# Swaps in an antibody against a Bhargavaea Immunity protein 30 domain-containing protein

The target, an Immunity protein 30 domain-containing protein from Bhargavaea: MSPARSKLIDYEKLPDIISTAELNKLFKEVLELYQQKVYKSHEFLEILFELASRQALTYEILAPEIKSEIDKELCELWNTETYDEVDANLSIVLMLGLENCFEKIKKSLDEDQMSPEIRLEIEQAIKEAGDNISDPYWGMKE

The starting antibody Fv, with its heavy chain (HC) and light chain (LC) each numbered sequentially: VH: EVQLQQSGPELVKPGASVKISCKASGYNFTSFSMNWVKQSHGKSLEWIGNIYPGSGDTSYNQKFKGKATLTVDKSSTTAYMELRSLTSEDSAVYYCTRWLAPLKLFDYWGQGTTLTVSS VL: DIVMTQSHKFMSTSVGDRVSITCKASQDISYRLAWYQQKPGQSPKLLIYSRSRRYTGVPDRFTGSGSGTDFTFTISSVQAEDLAVYYCQQSSFGSSTFGGGTKLEIK

The two are predicted to dock like this:
């Protein structure tokens, strides 16, 4: 166990409402710890889900630099092997408006080996996102 | 503010059809699927099906295929559910509700439409 | 299909009590569990999503917990206005199903 792991935040116990400034700091910290191999991929996705669901309730788009880094990491993590990872990755992509990862996800529908449940998840997300992936709030603000 | 306003109570005879409306306001109608849920007296909530207002695509719970038909009118931001060949087992409260895809939940519900099928 | 079971159809309690309502899934549904409140004569209202997260405006006396197939909804100090039926809902694997509901009666 590394010293960095002994100081890890229990992200499930974060307040339901957090300022955008604090969320930016938390996203950056999680990215750094993941890049340092403190978190495995499934842990990283779980933490990103906790942060992204709180970001979604701010009605503000994540800072561009942080958003771009998350987009890159989720693109690299994307695979269609387990339902739980697909569900988490796809939900984060939709909540944060991650354009590049969403394009990769759509292209993965060309794969022969995808389970019906995973294929259904991706197809539903495409119908829901339409042409507005880059602004996850455009439909909610009217 | 998001609002889903449903049409009023219906009293109909067995064998007839009924069309229930759900008027949406306060959000972009084509950005969310519209879902319909049946609540029988003393029973749980049952998902009937959904419609994507932008494309008109529908999906149905197998139990309701042939019973329910979902449509939309984008210009009036209104969703419709038609129930055919009514029997007493179709007597229930019917809700329209909005699906929030990233969180996979129903965040706004209409007030419900009571359907009574009686001879 | 995934079956959601709420083993108690009715529960009686008093104002100020702590009450917990359980929901069992027929298979592992990860974190995709929500809780809805339906007060008499009203439509369902979302309280908890993603097993433990409060939706906007939900009082902190309402909490959710659980893992795997076993989920719990807790009211830490029951209020008179909490008289309602509570439903769990799963939304994994491209489907959505509800539990049978638990009616909370206030003495």
């Amino acid at each position: 166990m590394s010293p960095a792991r002994s100081k890890l935040i229990d992200y499930e116990k974060l307040p339901d409402i957090i300022s955008t400034a604090e969320l930016n700091k938390l996203f950056k910290e999680v990215l750094e710890l993941y890049q340092q191999k403190v978190y495995k991929s499934h842990e990283f996705l779980e933490i990103l889900f906790e942060l992204a669901s709180r970001q979604a309730l701010t009605y503000e788009i994540l800072a561009p630099e942080i958003k771009s880094e998350i987009d890159k990491e989720l693109c690299e993590l994307w695979n269609t092997e387990t339902y739980d990872e697909v569900d988490a990755n796809l939900s984060i992509v939709l909540m944060l408006g991650l354009e590049n990862c969403f394009e990769k996800i759509k292209k993965s529908l060309d794969e022969d080996q995808m389970s019906p449940e995973i294929r259904l998840e991706i197809e539903q997300a495409i119908k829901e996102a339409g042409d507005n992936i880059s602004d996850p709030y455009w439909g909610m603000k009217e | 503010e998001v609002q889903l306003q449903q049409s009023g109570p219906e009293l109909v005879k067995p064998g007839a059809s009924v069309k229930i409306s759900c008027k949406a306001s306060g959000y972009n109608f084509t950005s969310f699927s519209m879902n319909w849920v049946k609540q029988s007296h003393g029973k749980s909530l049952e998902w009937i099906g959904n419609i994507y207002p932008g494309s008109g695509d529908t999906s149905y719970n197998q139990k309701f295929k042939g019973k329910a038909t979902l449509t939309v009118d984008k210009s009036s931001t209104t969703a419709y559910m038609e129930l055919r060949s009514l029997t007493s087992e179709d007597s229930a409260v019917y809700y329209c509700t909005r699906w929030l895809a990233p969180l996979k939940l129903f965040d706004y519900w209409g007030q419900g439409t009571t359907l009574t099928v009686s001879s | 299909d995934i079956v959601m079971t709420q083993s108690h159809k009715f529960m009686s309690t008093s104002v100020g009590d702590r009450v917990s309502i359980t929901c069992k899934a027929s298979q592992d549904i990860s974190y995709r569990l929500a809780w809805y409140q339906q007060k008499p004569g009203q439509s369902p209202k979302l309280l908890i999503y993603s097993r433990s997260r409060r939706y906007t405006g939900v009082p902190d006396r309402f909490t959710g917990s659980g893992s795997g197939t076993d989920f719990t909804f807790t009211i830490s100090s029951v209020q008179a206005e909490d008289l309602a039926v509570y439903y769990c809902q799963q939304s994994s694997f491209g489907s959505s199903t509800f539990g049978g509901g638990t009616k909370l009666e206030i003495k």

All structures and binding outcomes here were predicted by computer, not measured.

## LC S30G

This mutant brought no predicted gain and no loss. In CDR-L1, LC S30 only grazed target D84, and glycine made no lasting contact. The serine's hydroxyl apparently contributed little, and the starting design remained the running best.

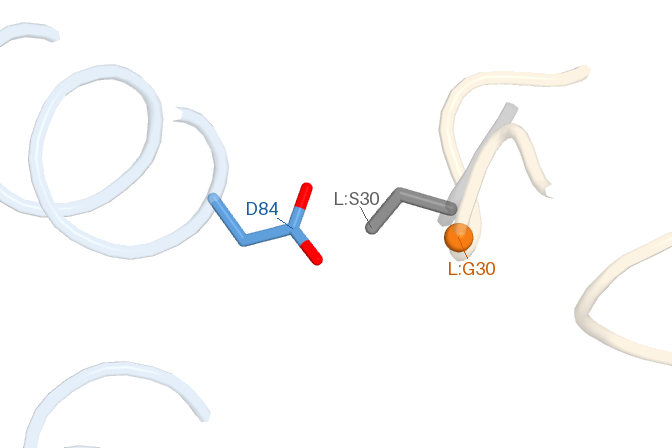
LC S30G beside target D84, with the old side chain in gray, the new in orange and target residues in blue. Each close-up shows one of several predicted models, with close polar atoms joined by dashes; the discussion ignores those that don't recur across predictions.

## LC S30N + R32L + R51T

One would expect this mutant to bind far more weakly than the running best. LC S30 had little to lose, but LC R32 had formed a salt bridge with target D87 and a hydrogen bond with S91, while LC R51 had paired with target E12. Losing both positive charges may have hurt, though the mutant could not be placed reliably and no single swap could be blamed.

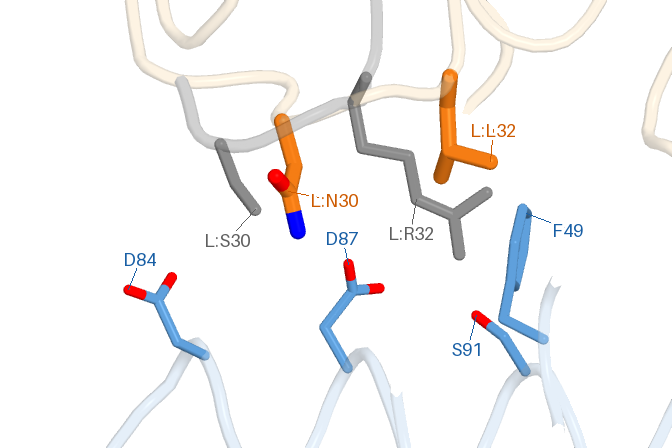
LC R32L and S30N with target F49, D84, D87 and S91.

## LC R51Q

When this CDR-L2 swap was modeled, the complex was destabilized. Neutral glutamine could not keep arginine's salt bridge to target E12. The antibody shifted, gaining contact between HC L103 and target L57 but losing links to target G139 and K127, so the charge pair may have helped orient it.

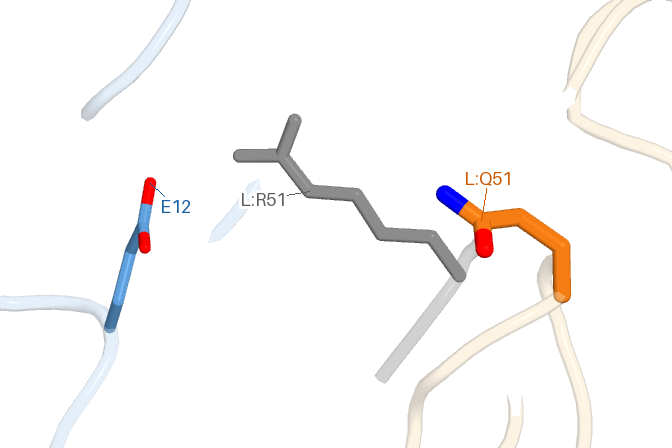
LC R51Q with target E12.

## HC S33R

In the predictions, HC S33R appeared to compromise binding severely. The small CDR-H1 serine had hydrogen-bonded to target E128. Arginine might seem a natural partner for glutamate, but no dependable binding arrangement emerged, perhaps because of its bulk or repulsion from target K127.

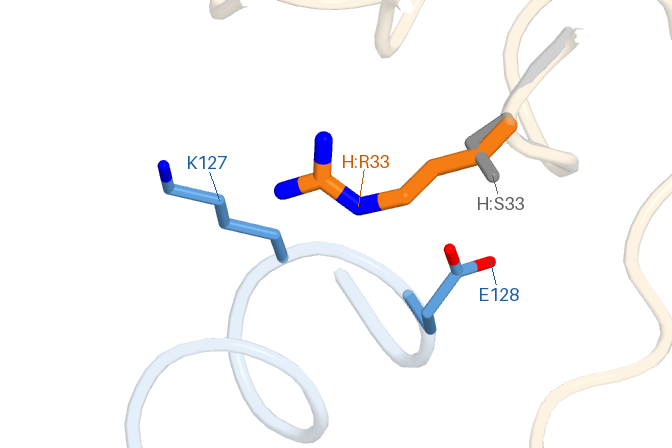
HC S33R overlaid on the earlier pose, with target K127 and E128.

## HC Y52N + A101G + K104Y

This trio was worth a look because it impaired predicted binding. HC Y52 and A101 lost their packing against target E128. Tyrosine at HC 104 merely brushed target L94, where lysine had bridged D87 and E121 and hydrogen-bonded to Y83. The antibody moved and CDR-H3 found other contacts, apparently too little compensation for the combined losses.

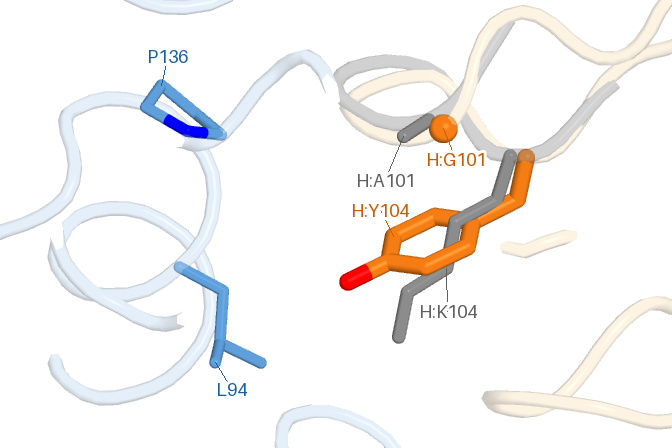
HC K104Y and A101G with target L94 and P136, the old binder overlaid on the new pose.

## LC G94K

This mutant was one to drop, with far worse predicted binding. In CDR-L3, LC G94 had hydrogen-bonded to target E121 through its backbone, and the lysine version had no trustworthy placement. Glycine permits tight turns and close approaches, either of which a long side chain could have spoiled.

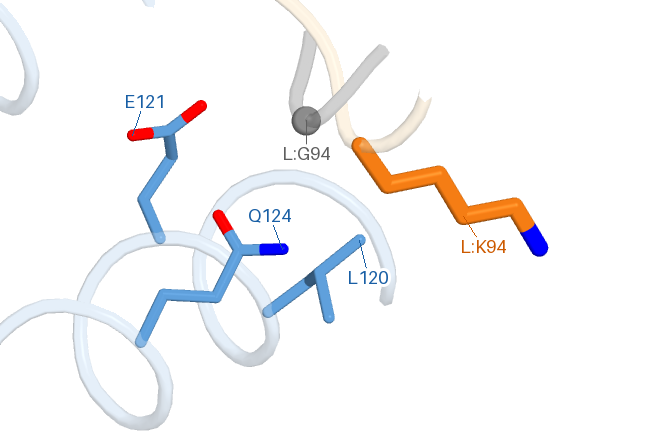
LC G94K overlaid on the earlier pose, with target L120, E121 and Q124.

## HC Y27H

One would expect HC Y27H to bind about as tightly as the running best. The CDR-H1 tyrosine skimmed target G139 and E142, and histidine did likewise while also grazing K141. Neither ring seemed to contribute much, and the swap was left behind.

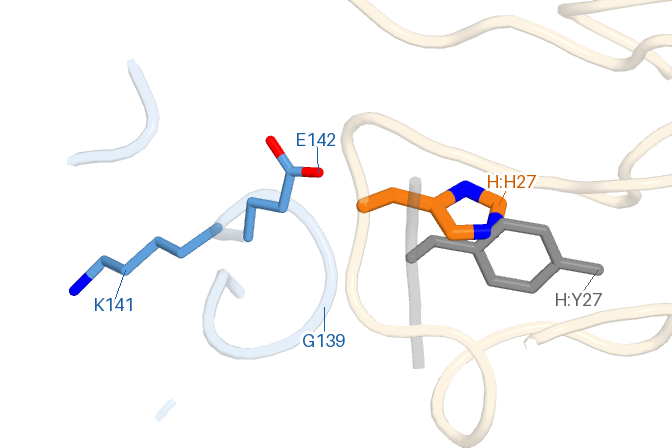
HC Y27H with target G139, K141 and E142.

## HC Y27H + HC F32Y + LC S92A

Modeling these swaps together destabilized the complex. Locally, little changed: HC 32 still rested on target G139 and M140, and the other positions remained marginal. Elsewhere, HC D57 lost its salt bridge to target K127, and HC K104 its hydrogen bond to target Y83. The contacts did not reveal which swap was responsible.

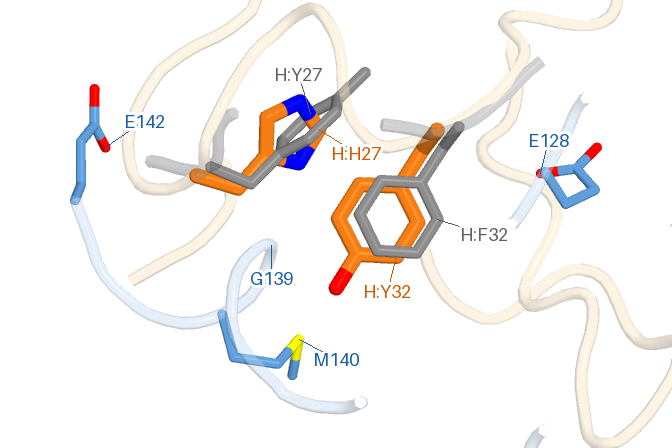
HC F32Y and Y27H with target E128, G139, M140 and E142.

## LC S30N

On its own, LC S30N appeared to boost predicted binding, and it became the running best. Asparagine settled against target D84, which serine had hardly reached, so a slightly longer polar side chain seemed to suit this spot. That also cast suspicion on the arginine swaps in the earlier LC trio.

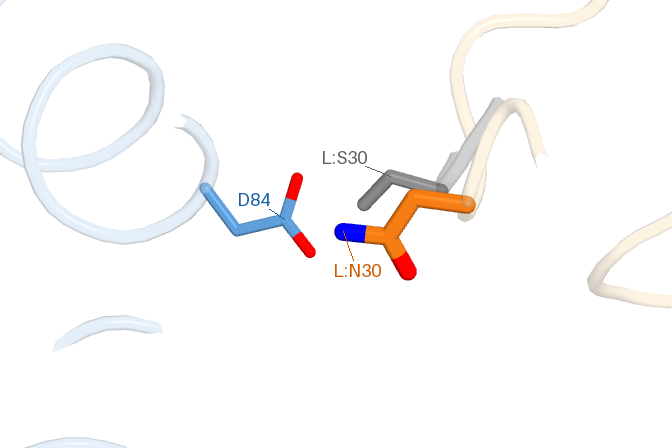
LC S30N with target D84.

## HC K104R

This conservative CDR-H3 swap deserved a look because it sharply impaired modeled binding. Arginine kept the salt bridges to target D87 and E121 but lost the hydrogen bond to Y83. The antibody shifted, breaking backbone hydrogen bonds from HC N28 to target G139 and from HC P102 to target S91. Accommodating the broader charged group may have pulled other contacts out of line.

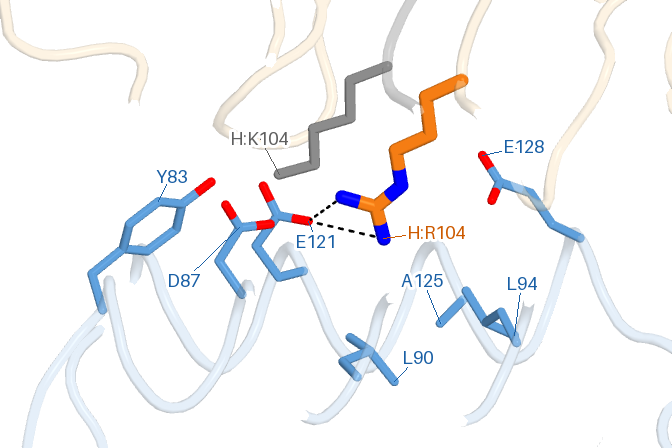
HC K104R with nearby target residues, including Y83, D87 and E121.

## HC N28T + HC K104R + LC N30G

This mutant was a keeper, predicted to bind better, and all three swaps entered the running best. In CDR-H1, HC T28 retained asparagine's contacts with target W138 and G139 and added a hydrogen bond to the G139 backbone. HC R104 left lysine's acidic partners for target S91, while LC G30 gave up the packing on target D84.

The antibody repositioned, losing some contacts around target S91 and L94, while HC Y52, S59 and W99 gained hydrogen bonds to target Q124, K127 and E128, respectively. Since HC K104R alone had hurt badly, the benefit probably depended on context. HC N28T was never tried alone and could not take sole credit.

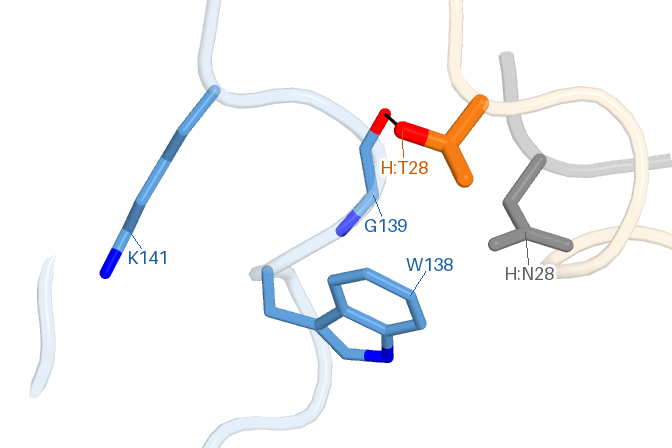
HC N28T with target W138, G139 and K141.

## LC Y49N

One would expect much weaker binding from LC Y49N than from the new running best. Although a framework residue, the tyrosine had hydrogen-bonded to the backbone of target S53 and leaned on L57. Asparagine lost the bond and scarcely reached L57, probably being too short for either job.

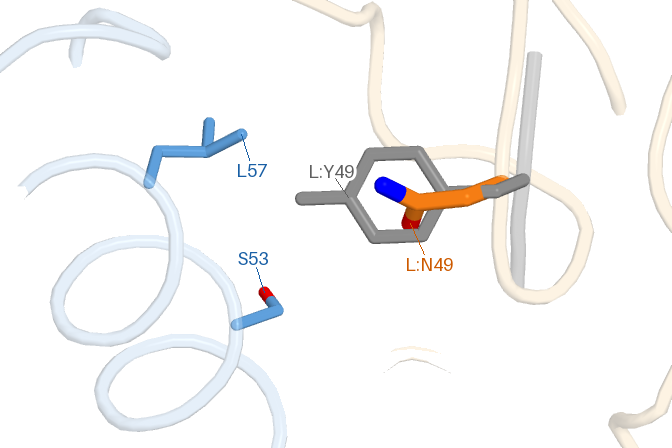
LC Y49N with target S53 and L57.

## LC R32I

With LC R32I, the modeled complex became less stable. The CDR-L1 arginine had by now been bridging target D87 and E121, whereas isoleucine lay against target F49. HC R104 took over both acids, but HC T28 lost its hold on target G139. Hydrophobic packing seemed a poor trade for charge here.

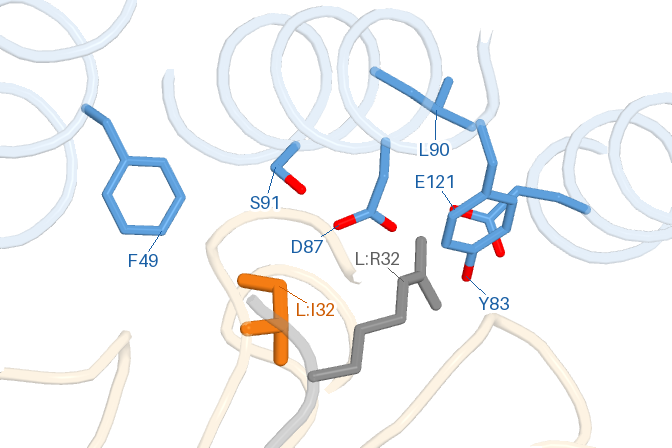
LC R32I with nearby target residues, including F49, D87 and E121.

## HC S31G

By the predictions, HC S31G appeared to strengthen binding, and it joined the running best. Serine had only brushed target W138 and G139, and glycine brushed W138 alone. Nearby, however, HC T28 gained a hydrogen bond to the backbone of target K141. Glycine's flexibility may have let CDR-H1 settle more comfortably.

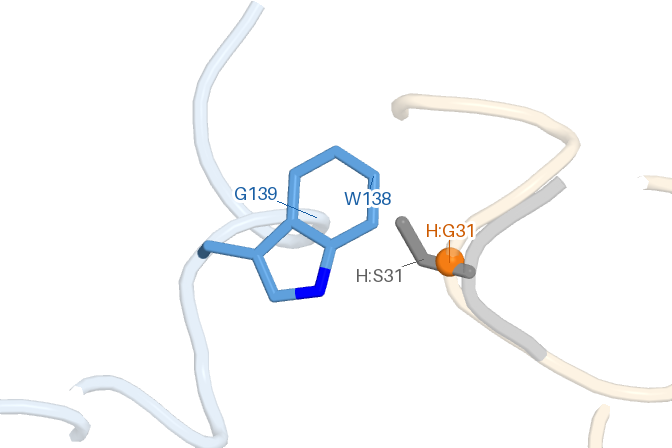
HC S31G with target W138 and G139.

## HC T28Y

HC T28Y merited attention because it weakened predicted binding. Tyrosine kept the backbone bond to target G139 and spread its packing to K141 and E142, yet lost threonine's hydrogen bond to the K141 backbone. A well-placed polar contact apparently mattered more than extra surface.

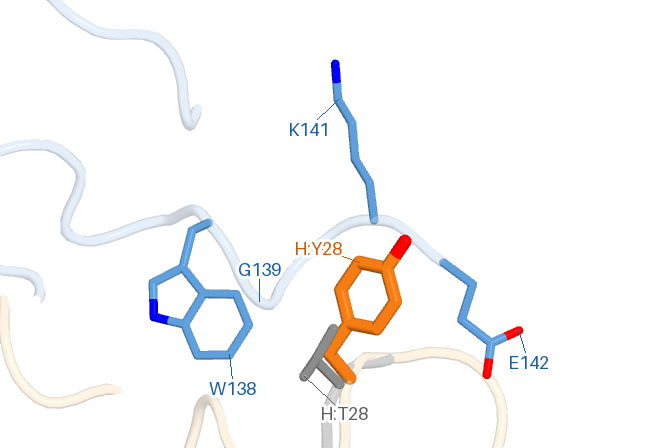
HC T28Y with target W138, G139, K141 and E142.

## HC L103Y

This mutant was one to discard, predicted to bind far worse. The CDR-H3 leucine had nestled against target A56 and M95, and tyrosine kept only M95. HC R104 gained salt bridges, but contacts with target K127 and Y137 disappeared. The larger, more polar ring probably fitted this hydrophobic spot poorly.

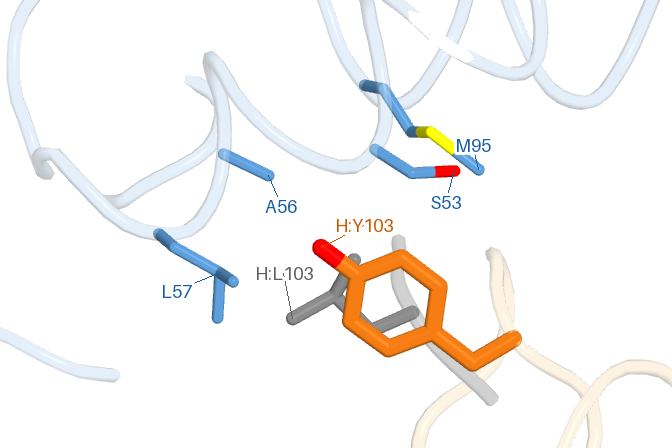
HC L103Y with target S53, A56, L57 and M95.

## LC Y49I

One would expect LC Y49I to bind far more weakly than the running best. Isoleucine preserved the packing against target L57 but had no hydroxyl for the S53 backbone. Both replacements tried here lost that bond and fared badly, suggesting that hydrophobic contact alone was insufficient.

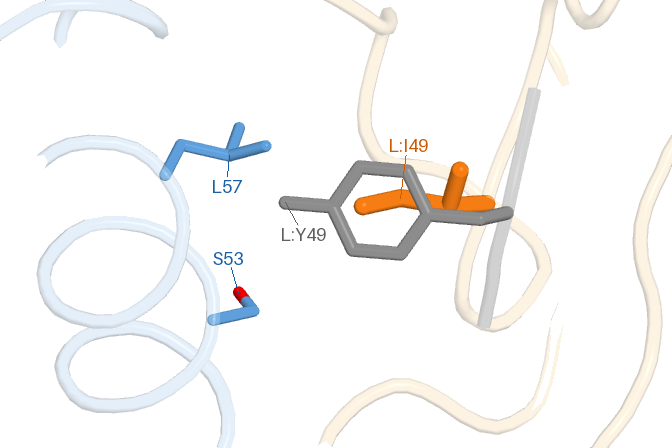
LC Y49I with target S53 and L57.

## The final design: HC N28T + HC S31G + HC K104R + LC S30G

The overall best design was predicted to bind far better than the start: VH: EVQLQQSGPELVKPGASVKISCKASGYTFTGFSMNWVKQSHGKSLEWIGNIYPGSGDTSYNQKFKGKATLTVDKSSTTAYMELRSLTSEDSAVYYCTRWLAPLRLFDYWGQGTTLTVSS VL: DIVMTQSHKFMSTSVGDRVSITCKASQDIGYRLAWYQQKPGQSPKLLIYSRSRRYTGVPDRFTGSGSGTDFTFTISSVQAEDLAVYYCQQSSFGSSTFGGGTKLEIK

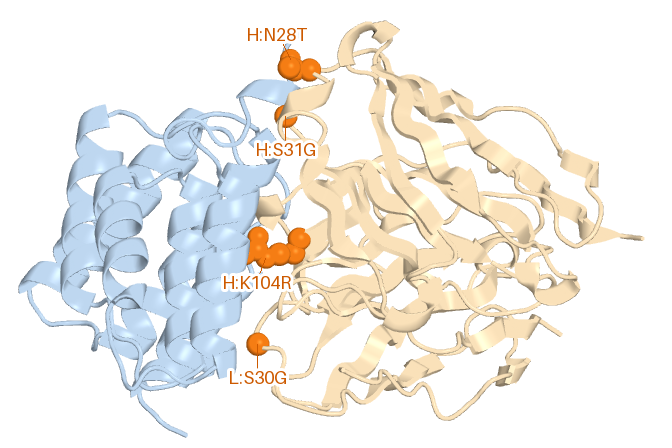
The final complex, with the target in pale blue, the binder in pale orange and side chains that differ from the start as orange spheres.

## What this target wants

The predictions favored a compact, flexible CDR-H1 along target W138 to K141, with threonine at HC 28 for hydrogen bonding, glycine at HC 31 and phenylalanine packing at HC 32. In CDR-H3, they preferred leucine at HC 103 against target A56 and M95. HC Y52, S59 and W99 supplied hydrogen bonds to target Q124, K127 and E128, though none was swapped alone.

On the light chain, they favored tyrosine at LC 49, which reached both target L57 and the S53 backbone, and arginine at LC 32 facing target D87 and E121. In the starting design, they also preferred arginine at LC 51, opposite target E12.

They argued against removing those arginines, putting tyrosine at HC 28 or 103, or adding long, positive side chains at HC 33 or LC 94 just because an acid lay nearby. Arginine at HC 104 was favored only in combination, so its predicted value depended on the swaps that came with it.